The target is a response regulator transcription factor from Actinomycetes, possibly a single domain of it.

Target sequence: MYGDQGDRNQAIHRLKEALAGYRQAGADRDQARVRRRLRRLGIRDRHWTAVPGKPVSGWNSLTHTEQAIAELVAQGLNNKQVAGRMYLSPHTVAHHLRQAFRKLSIASRVELTRIVIERT

Starting antibody Fv, with each chain numbered sequentially: VH: EVQLQQSGVELVRAGSSVKMSCKASGYTSNYFIINWVKQRPGQGLEWIGYNYLGDGDTAYNEKFKGKTTLTVDKSSSTAYMQLRSLTSEDSAVYFCAREDDESDDSAFDYWGQGTTLTVSS VL: DIQMTQIPSSLSASLGDRVSISCRASQDIYGVLNWYQQKPDGTIKLLIYFASKLQSGVPSRFSGSGSGTDYSLTISNLEQEDIATYFCQQGLRMPLTFGGGTKLEIK

Folding the sequences together gives this model.
């Protein structure tokens, strides 16, 4: 199957729009699928670190992964338990928690738990 | 056992910069947080910010954001703090302290010995 | 920012005494409060974490209590080595903040 450069560029553009939409909605599986497609087209996902319109602070500034981890932590799970649930390493969980803490300006899993509880 | 070894005494002129170090050893965790704390003579403790050695992430007390730069060298397990545009208000002892990234308390369970900074006019 | 008010600022007591140090937060910190000891040579160590949990290697004569905004550190049966300045610290929210300290002297 062959396409010209314009067809490939349009496919890349549409995938980048989908990724931004999935990030805003917090759809991690869909993001991963889109990232795999972009890798096949030769685009590295780190070039997409800025998503237009993403909230700067508060709960909505968290990625879907960060929100999912926060919800599990609020249930009382430690990093190893969260990692098992999400098929991540405990170090990856710790990284996401530090990012969430920084974005929320908090220092404690206790405060994270309160934020999760208050939004539900 | 975890140990935090800080760099030695600094005597510097106002207006200059200084970079001090905090080397971690003896740790049992693959990831750790190094907090920085300022203590002026005869005064209390003031949190500056942290380095996260796992990925190089940092956070700053807003009061220090224009004054400080926190960096890490993961290969040597060393955190650095640079202070710029030094004034007499920067004369203090500066501590580094480790925080366990899995705890609910943000407690600093191991402390360095402190680096004394004196800023002369 | 969460302000931490520590009372008293200094304290003089005798060997064998029981003393208490108060720490008050400007808002509820849900037990996320830690206590540190700074010896006269300037070295600092953790005593109590999460309001009441004793750090490994710390003598059992140290205890912490409290909830909400009001917390205390109690030292029973004072010993010479307890000469130090004691600080509380809230760990709930950035920026992390400390009490003003309590300097303990043995008379």
């Amino acid at each position: 199957m062959y396409g010209d450069q314009g067809d490939r560029n349009q496919a890349i553009h549409r995938l980048k729009e989908a990724l931004a939409g999935y990030r805003q909605a917090g759809a991690d599986r869909d993001q991963a699928r889109v990232r795999r497609r972009l890798r096949r087209l030769g685009i590295r996902d780190r070039h997409w670190t800025a998503v237009p319109g993403k909230p700067v602070s508060g709960w909505n500034s968290l990625t879907h992964t960060e929100q999912a981890i926060a919800e599990l932590v609020a249930q009382g799970l430690n990093n190893k338990q969260v990692a098992g649930r999400m098929y991540l390493s405990p170090h990856t969980v710790a990284h996401h928690l530090r990012q969430a803490f920084r974005k929320l300006s908090i220092a404690s899993r206790v405060e994270l738990t309160r934020i999760v509880i208050e939004r539900t | 056992e975890v140990q935090l070894q800080q760099s030695g005494v600094e005597l510097v002129r106002a207006g200059s910069s200084v970079k001090m170090s905090c080397k971690a050893s003896g740790y049992t965790s693959n990831y750790f947080i190094i907090n920085w704390v300022k203590q002026r003579p005869g005064q209390g403790l003031e949190w500056i910010g942290y380095n996260y050695l796992g990925d190089g992430d940092t956070a700053y007390n807003e009061k220090f954001k224009g004054k400080t730069t926190l960096t890490v060298d993961k290969s040597s397990s060393t955190a650095y703090m640079q202070l710029r545009s030094l004034t007499s208000e920067d004369s203090a002892v500066y501590f580094c302290a480790r925080e366990d990234d899995e705890s609910d308390d943000s407690a600093f369970d191991y402390w360095g010995q402190g680096t004394t900074l004196t800023v002369s006019s | 920012d969460i302000q931490m008010t520590q009372i008293p600022s200094s304290l003089s007591a005798s060997l064998g005494d029981r003393v208490s140090i108060s720490c008050r937060a400007s808002q509820d910190i849900y037990g996320v409060l830690n206590w540190y000891q700074q010896k006269p040579d300037g070295t600092i160590k953790l005593l109590i974490y999460f309001a009441s949990k004793l750090q490994s290697g710390v003598p059992s004569r140290f205890s912490g209590s409290g909830s909400g905004t009001d917390y205390s550190l109690t030292i029973s049966n004072l010993e010479q080595e307890d000469i130090a300045t004691y600080f509380c610290q809230q760990g709930l929210r950035m920026p992390l903040t400390f009490g003003g300290g309590t300097k303990l002297e043995i008379k």

All structures and binding outcomes here are computed predictions, and none has been measured in an assay.

Predicted affinity after light Y30→D/G91→N stands below that of the starting design. The changes put an acid in place of an aromatic ring in CDR-L1 and an amide in place of a flexible glycine in CDR-L3. Neither antibody takes up a reliable position on the target, so contacts cannot explain the decline. The starting design remains the current lead.

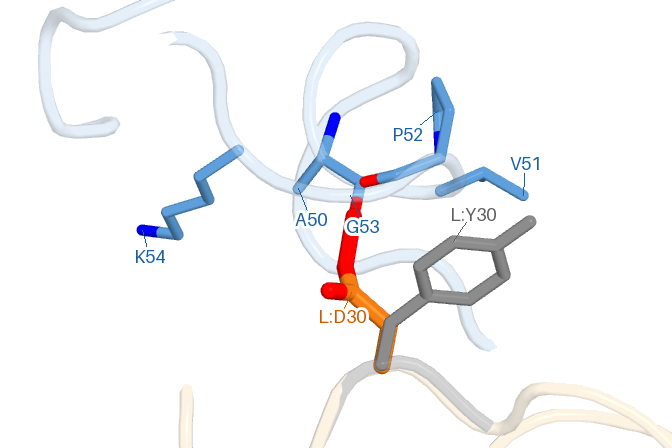
Light Y30→D near target A50 to K54, with the earlier antibody laid onto the variant's pose; in the close-ups, old side chains are gray, new ones orange and target residues blue. Here and below, any dashes link polar atoms that lie close in one sampled model; the text goes by what most predictions agree on, which may be fewer bonds.

Heavy S106→N/F108→W in CDR-H3, together with light G91→A/L92→N in CDR-L3, seems to help predicted binding. A defined complex now emerges. Heavy N106 hydrogen-bonds to the backbone of target A107 and rests against target S108. Light N92 pairs its own backbone with that of target A107, hydrogen-bonds to target S108 and E111, and lies against the latter. Light A91 only grazes the target, and heavy W108 makes no lasting contact.

An asparagine amide can both donate and accept hydrogen bonds, which suits an exposed loop such as target S105 to S108. This variant cannot show which change matters most, and all four pass into the new lead.

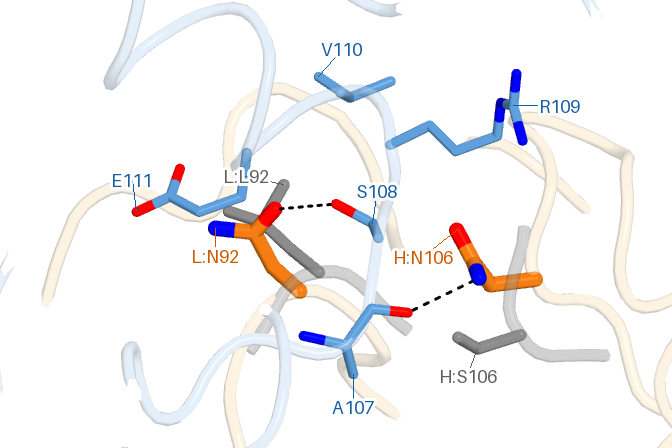
Light L92→N and heavy S106→N beside target A107 to E111.

Introducing heavy Y52→F with light Y30→A/N92→H/R93→G is predicted to lower binding sharply. In the current lead, heavy Y52 of CDR-H2 lies against target R98, light Y30 lies against target R114, and light R93 of CDR-L3 forms a salt bridge with target E111. The variant removes a hydroxyl, a ring and a positive charge from these sites and also replaces the amide of light N92. It no longer docks convincingly, though no single change can be blamed, and the lead is kept.

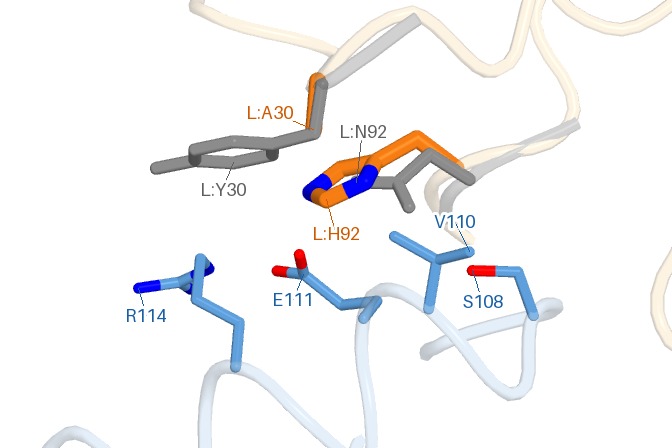
Light N92→H and Y30→A near target S108, V110, E111 and R114, with the variant laid onto the lead's pose.

Computed affinity after light N92→L alone falls far below that of the current lead. Restoring the original leucine is enough to lose the defined complex. Leucine is close to asparagine in size and offers the same backbone groups, but its side chain cannot hydrogen-bond to target S108 or E111. The site therefore appears to need polar chemistry as well as fit, and light N92 stays.

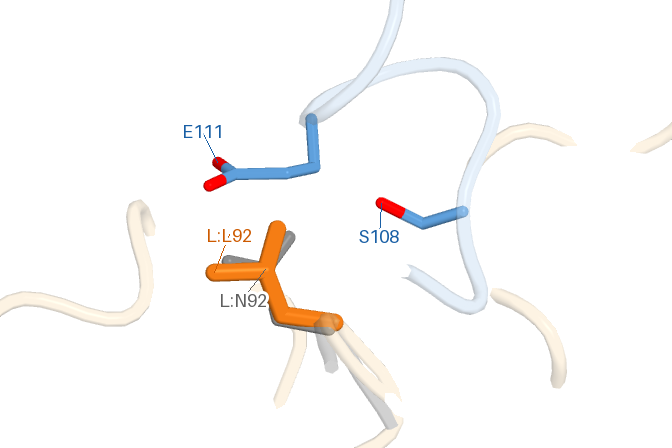
Light N92→L beside target S108 and E111, with the variant laid onto the lead's pose.

Heavy Y52→H with light Y30→F/A91→G/R93→S appears to hurt predicted binding badly. The rings next to target R98 and R114 are altered, light 91 loses the methyl that brushed target A107 and S108, and serine cannot reproduce the salt bridge from light R93 to target E111. No reliable pose survives, so retaining light N92 is not sufficient by itself. The lead is unchanged.

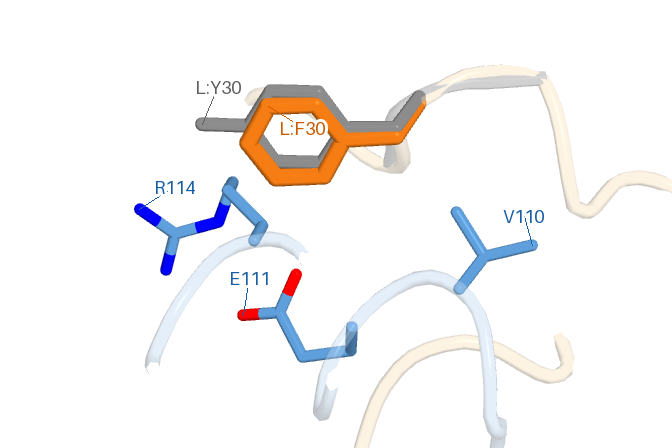
Light Y30→F near target V110, E111 and R114, with the variant laid onto the lead's pose.

Introducing heavy D101→E in CDR-H3 is expected to raise binding. The aspartate already forms a salt bridge with target R98. Glutamate keeps that bridge and also settles against target A94, a helical turn away. Its extra methylene probably lets it lie along the helix while still delivering its charge to the arginine. This variant becomes the current lead.

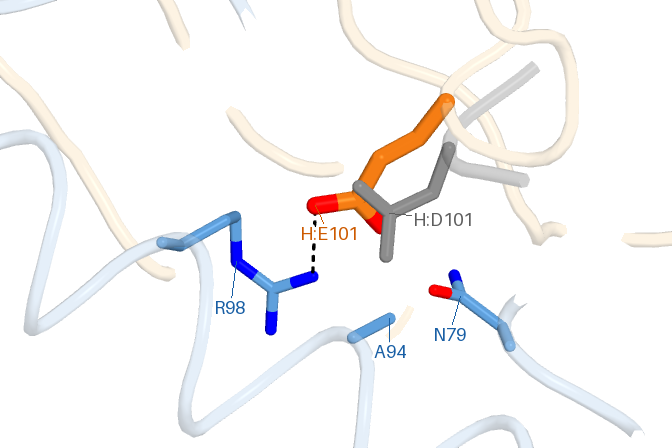
Heavy D101→E among target N79, A94 and R98.

Modelled affinity after heavy A59→Y and light R93→H stands far below that of the current lead. Heavy A59, in CDR-H2, sits against target R102, where a tyrosine may be too bulky. Histidine is shorter than arginine and mostly uncharged at neutral pH, making it a poor substitute opposite target E111. Either change could account for the uncertain docking, and neither is kept.

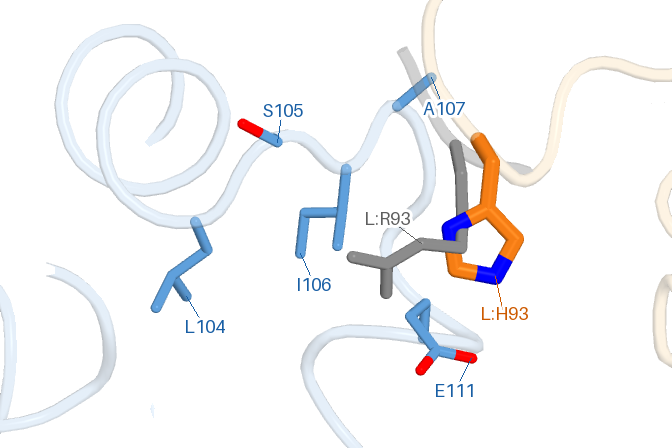
Light R93→H near target L104 to A107 and E111.

Light Y30→W/A91→F/N92→S/R93→Y seems very damaging to predicted binding. In the current lead, light Y30 touches target V110 and R114 and hydrogen-bonds to the arginine. The variant enlarges that ring, adds bulk at light 91, shortens the polar side chain at light 92 and removes the charge facing target E111. Crowding and lost polar bonds may both contribute to the absence of a defined complex. The lead stands.

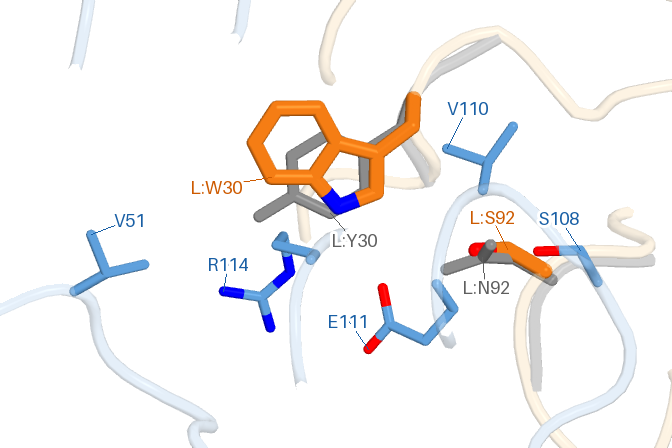
Light Y30→W and N92→S near target V51, S108, V110, E111 and R114, with the variant laid onto the lead's pose.

Introducing heavy E99→L is predicted to raise binding substantially. Neither residue at this position, at the base of CDR-H3, makes steady contact with the target. Elsewhere, light Y30 actually loses touch with target V110, and light R93 fits less closely against target E111, so the contacts do not explain the gain. One possibility is that leucine supports the loop better than a charged residue does in a partly enclosed position. The change joins the current lead.

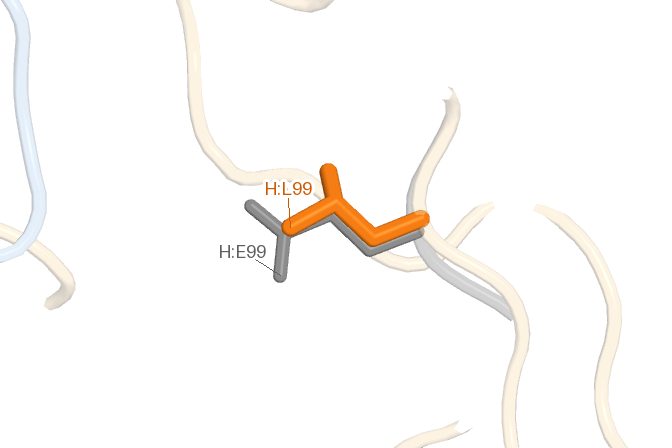
Heavy E99→L, with no target residue close enough to be drawn.

Predicted affinity after heavy S103→N is about level with that of the current lead. This CDR-H3 serine only skims target R109, and asparagine makes no persistent contact. Light Y30 and R93 regain their close fit with target V110 and E111, while heavy Y50 slips away from target R98. The position seems peripheral, and the serine is retained.

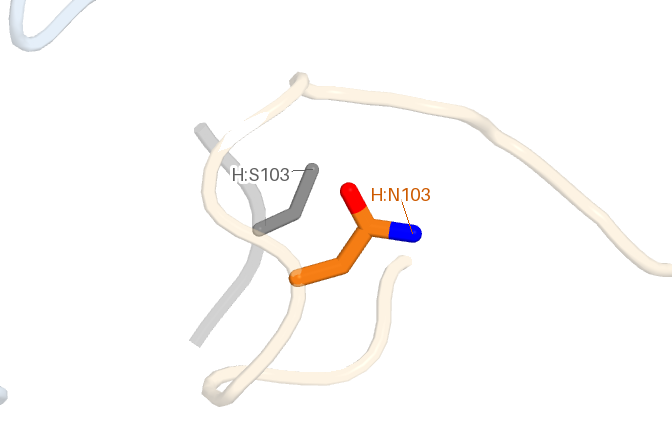
Heavy S103→N, with no target residue near enough to show.

Light R93→D appears to hurt predicted binding severely. In the current lead, the arginine hydrogen-bonds to the backbone of target L104 and forms a salt bridge with target E111. Aspartate has neither its reach nor its hydrogen-bond donors, and would be expected to repel the glutamate. The antibody loses its defined position, as in every earlier variant that replaced this arginine. Here the change is isolated, although charge reversal is a harsher test than charge removal. Light R93 stays.

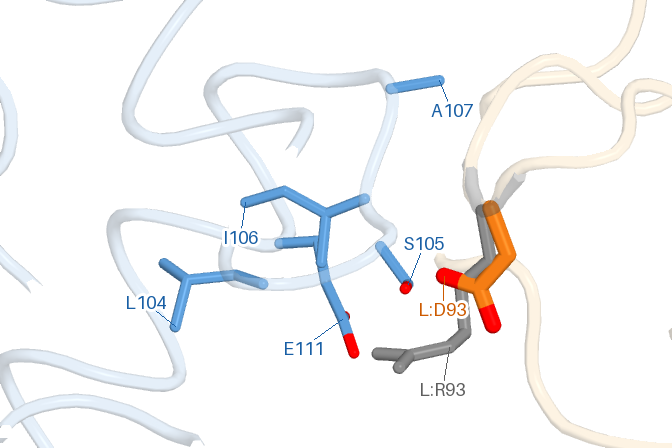
Light R93→D near target L104 to A107 and E111, with the variant laid onto the lead's pose.

Introducing heavy D104→Q in CDR-H3 is expected to leave binding roughly intact. Both side chains lie against target R109, and the aspartate's salt bridge gives way to a hydrogen bond from glutamine. Heavy N106 and light R93 draw closer to target S108 and E111, respectively, while heavy E101 loses a hydrogen bond to target H91. A neutral polar partner apparently serves target R109 about as well as an acid. The lead keeps its aspartate.

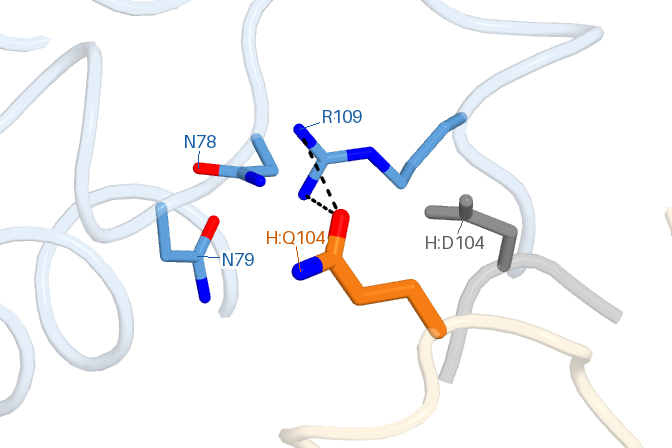
Heavy D104→Q near target N78, N79 and R109, with the lead laid onto the variant's pose.

Computed affinity after heavy I33→E/E101→D drops far below that of the current lead. Heavy I33, in CDR-H1, rests against target R98, whereas glutamate scarcely reaches it and forms no salt bridge. Heavy D101 keeps its bridge to that arginine but gives up the contacts with target H91 and A94. Heavy N106 gains contact with target S108, and heavy D104 loosens against target R109.

The shortening undoes an earlier gain, so the glutamate at heavy 33 cannot take all the blame. Still, the result suggests that a close fit around target R98 matters more than extra negative charge. Both changes are dropped.

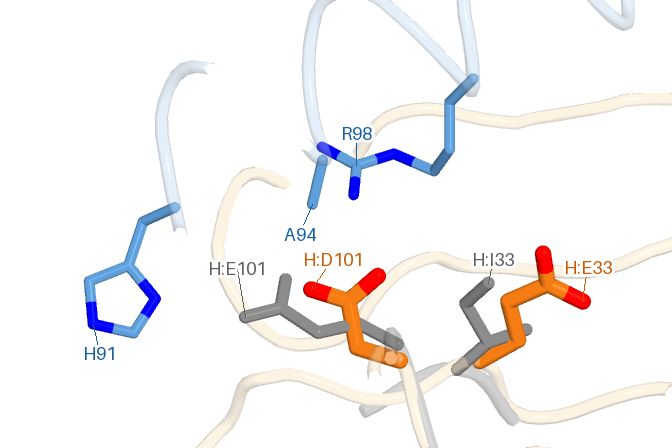
Heavy E101→D and I33→E beside target H91, A94 and R98.

Heavy L53→I/A107→Y seems to help predicted binding. These positions, in CDR-H2 and CDR-H3, make no steady contact with the target before or after. Light R93 fits more closely against target E111 but also nears the like charge of target R114, and heavy D104 loses its salt bridge with target R109. These mixed shifts do not explain the gain, which may come from better support of the loops. Both changes are carried forward.

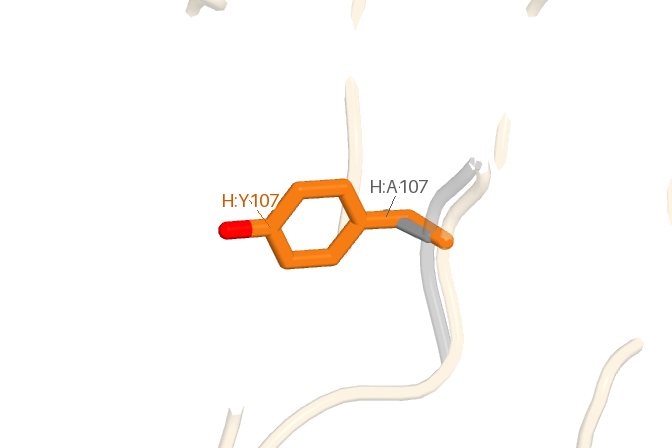
Heavy A107→Y, with no target residue within drawing range.

This variant is the best overall, with a confidently modelled interface and predicted binding far stronger than at the start. It carries heavy L53→I/E99→L/D101→E/S106→N/A107→Y/F108→W and light G91→A/L92→N.

Final sequence: VH: EVQLQQSGVELVRAGSSVKMSCKASGYTSNYFIINWVKQRPGQGLEWIGYNYIGDGDTAYNEKFKGKTTLTVDKSSSTAYMQLRSLTSEDSAVYFCARLDEESDDNYWDYWGQGTTLTVSS VL: DIQMTQIPSSLSASLGDRVSISCRASQDIYGVLNWYQQKPDGTIKLLIYFASKLQSGVPSRFSGSGSGTDYSLTISNLEQEDIATYFCQQANRMPLTFGGGTKLEIK

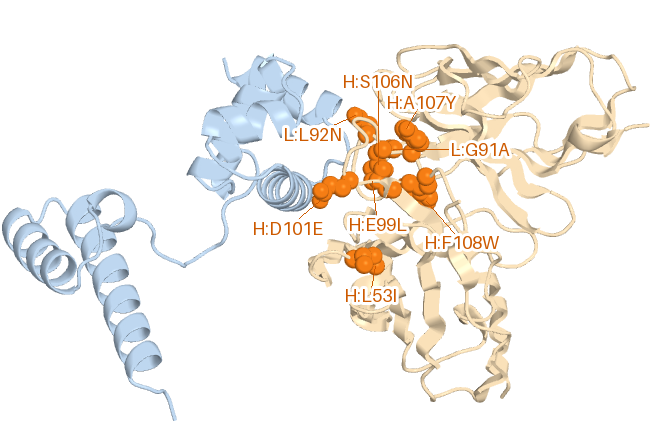
The whole final complex, with the target pale blue, the antibody pale orange and the side chains that differ from the start as orange spheres.

Against this target, the predictions favor a binder that engages two neighboring surfaces. On the helix from target H91 to R102, they favor acids combined with close-fitting aromatic and nonpolar residues. Heavy D55, D57 and E101 form salt bridges with target R98, while heavy Y50 and Y52 lie against it. Heavy D57 also reaches target Q99 and R102, with the small heavy A59 beside the latter, and heavy Y31 meets target H91. Of these positions, only heavy 101 is tested alone, and there the longer glutamate is preferred.

On target L104 to R114, the predictions favor hydrogen bonding and a positive charge opposite target E111, with light N92 and R93 the best-supported choices. Heavy N106 and light M94 add bonds to the target's backbone, light V32 and F50 cover target V110, and light Y30 meets target R114. Behind the interface, leucine is strongly preferred to glutamate at heavy 99, while heavy 103 and 104 tolerate the neutral amides tried. The choices to avoid are leucine at light 92, an acid at light 93, and the combination of an acid at heavy 33 with a shortened one at heavy 101.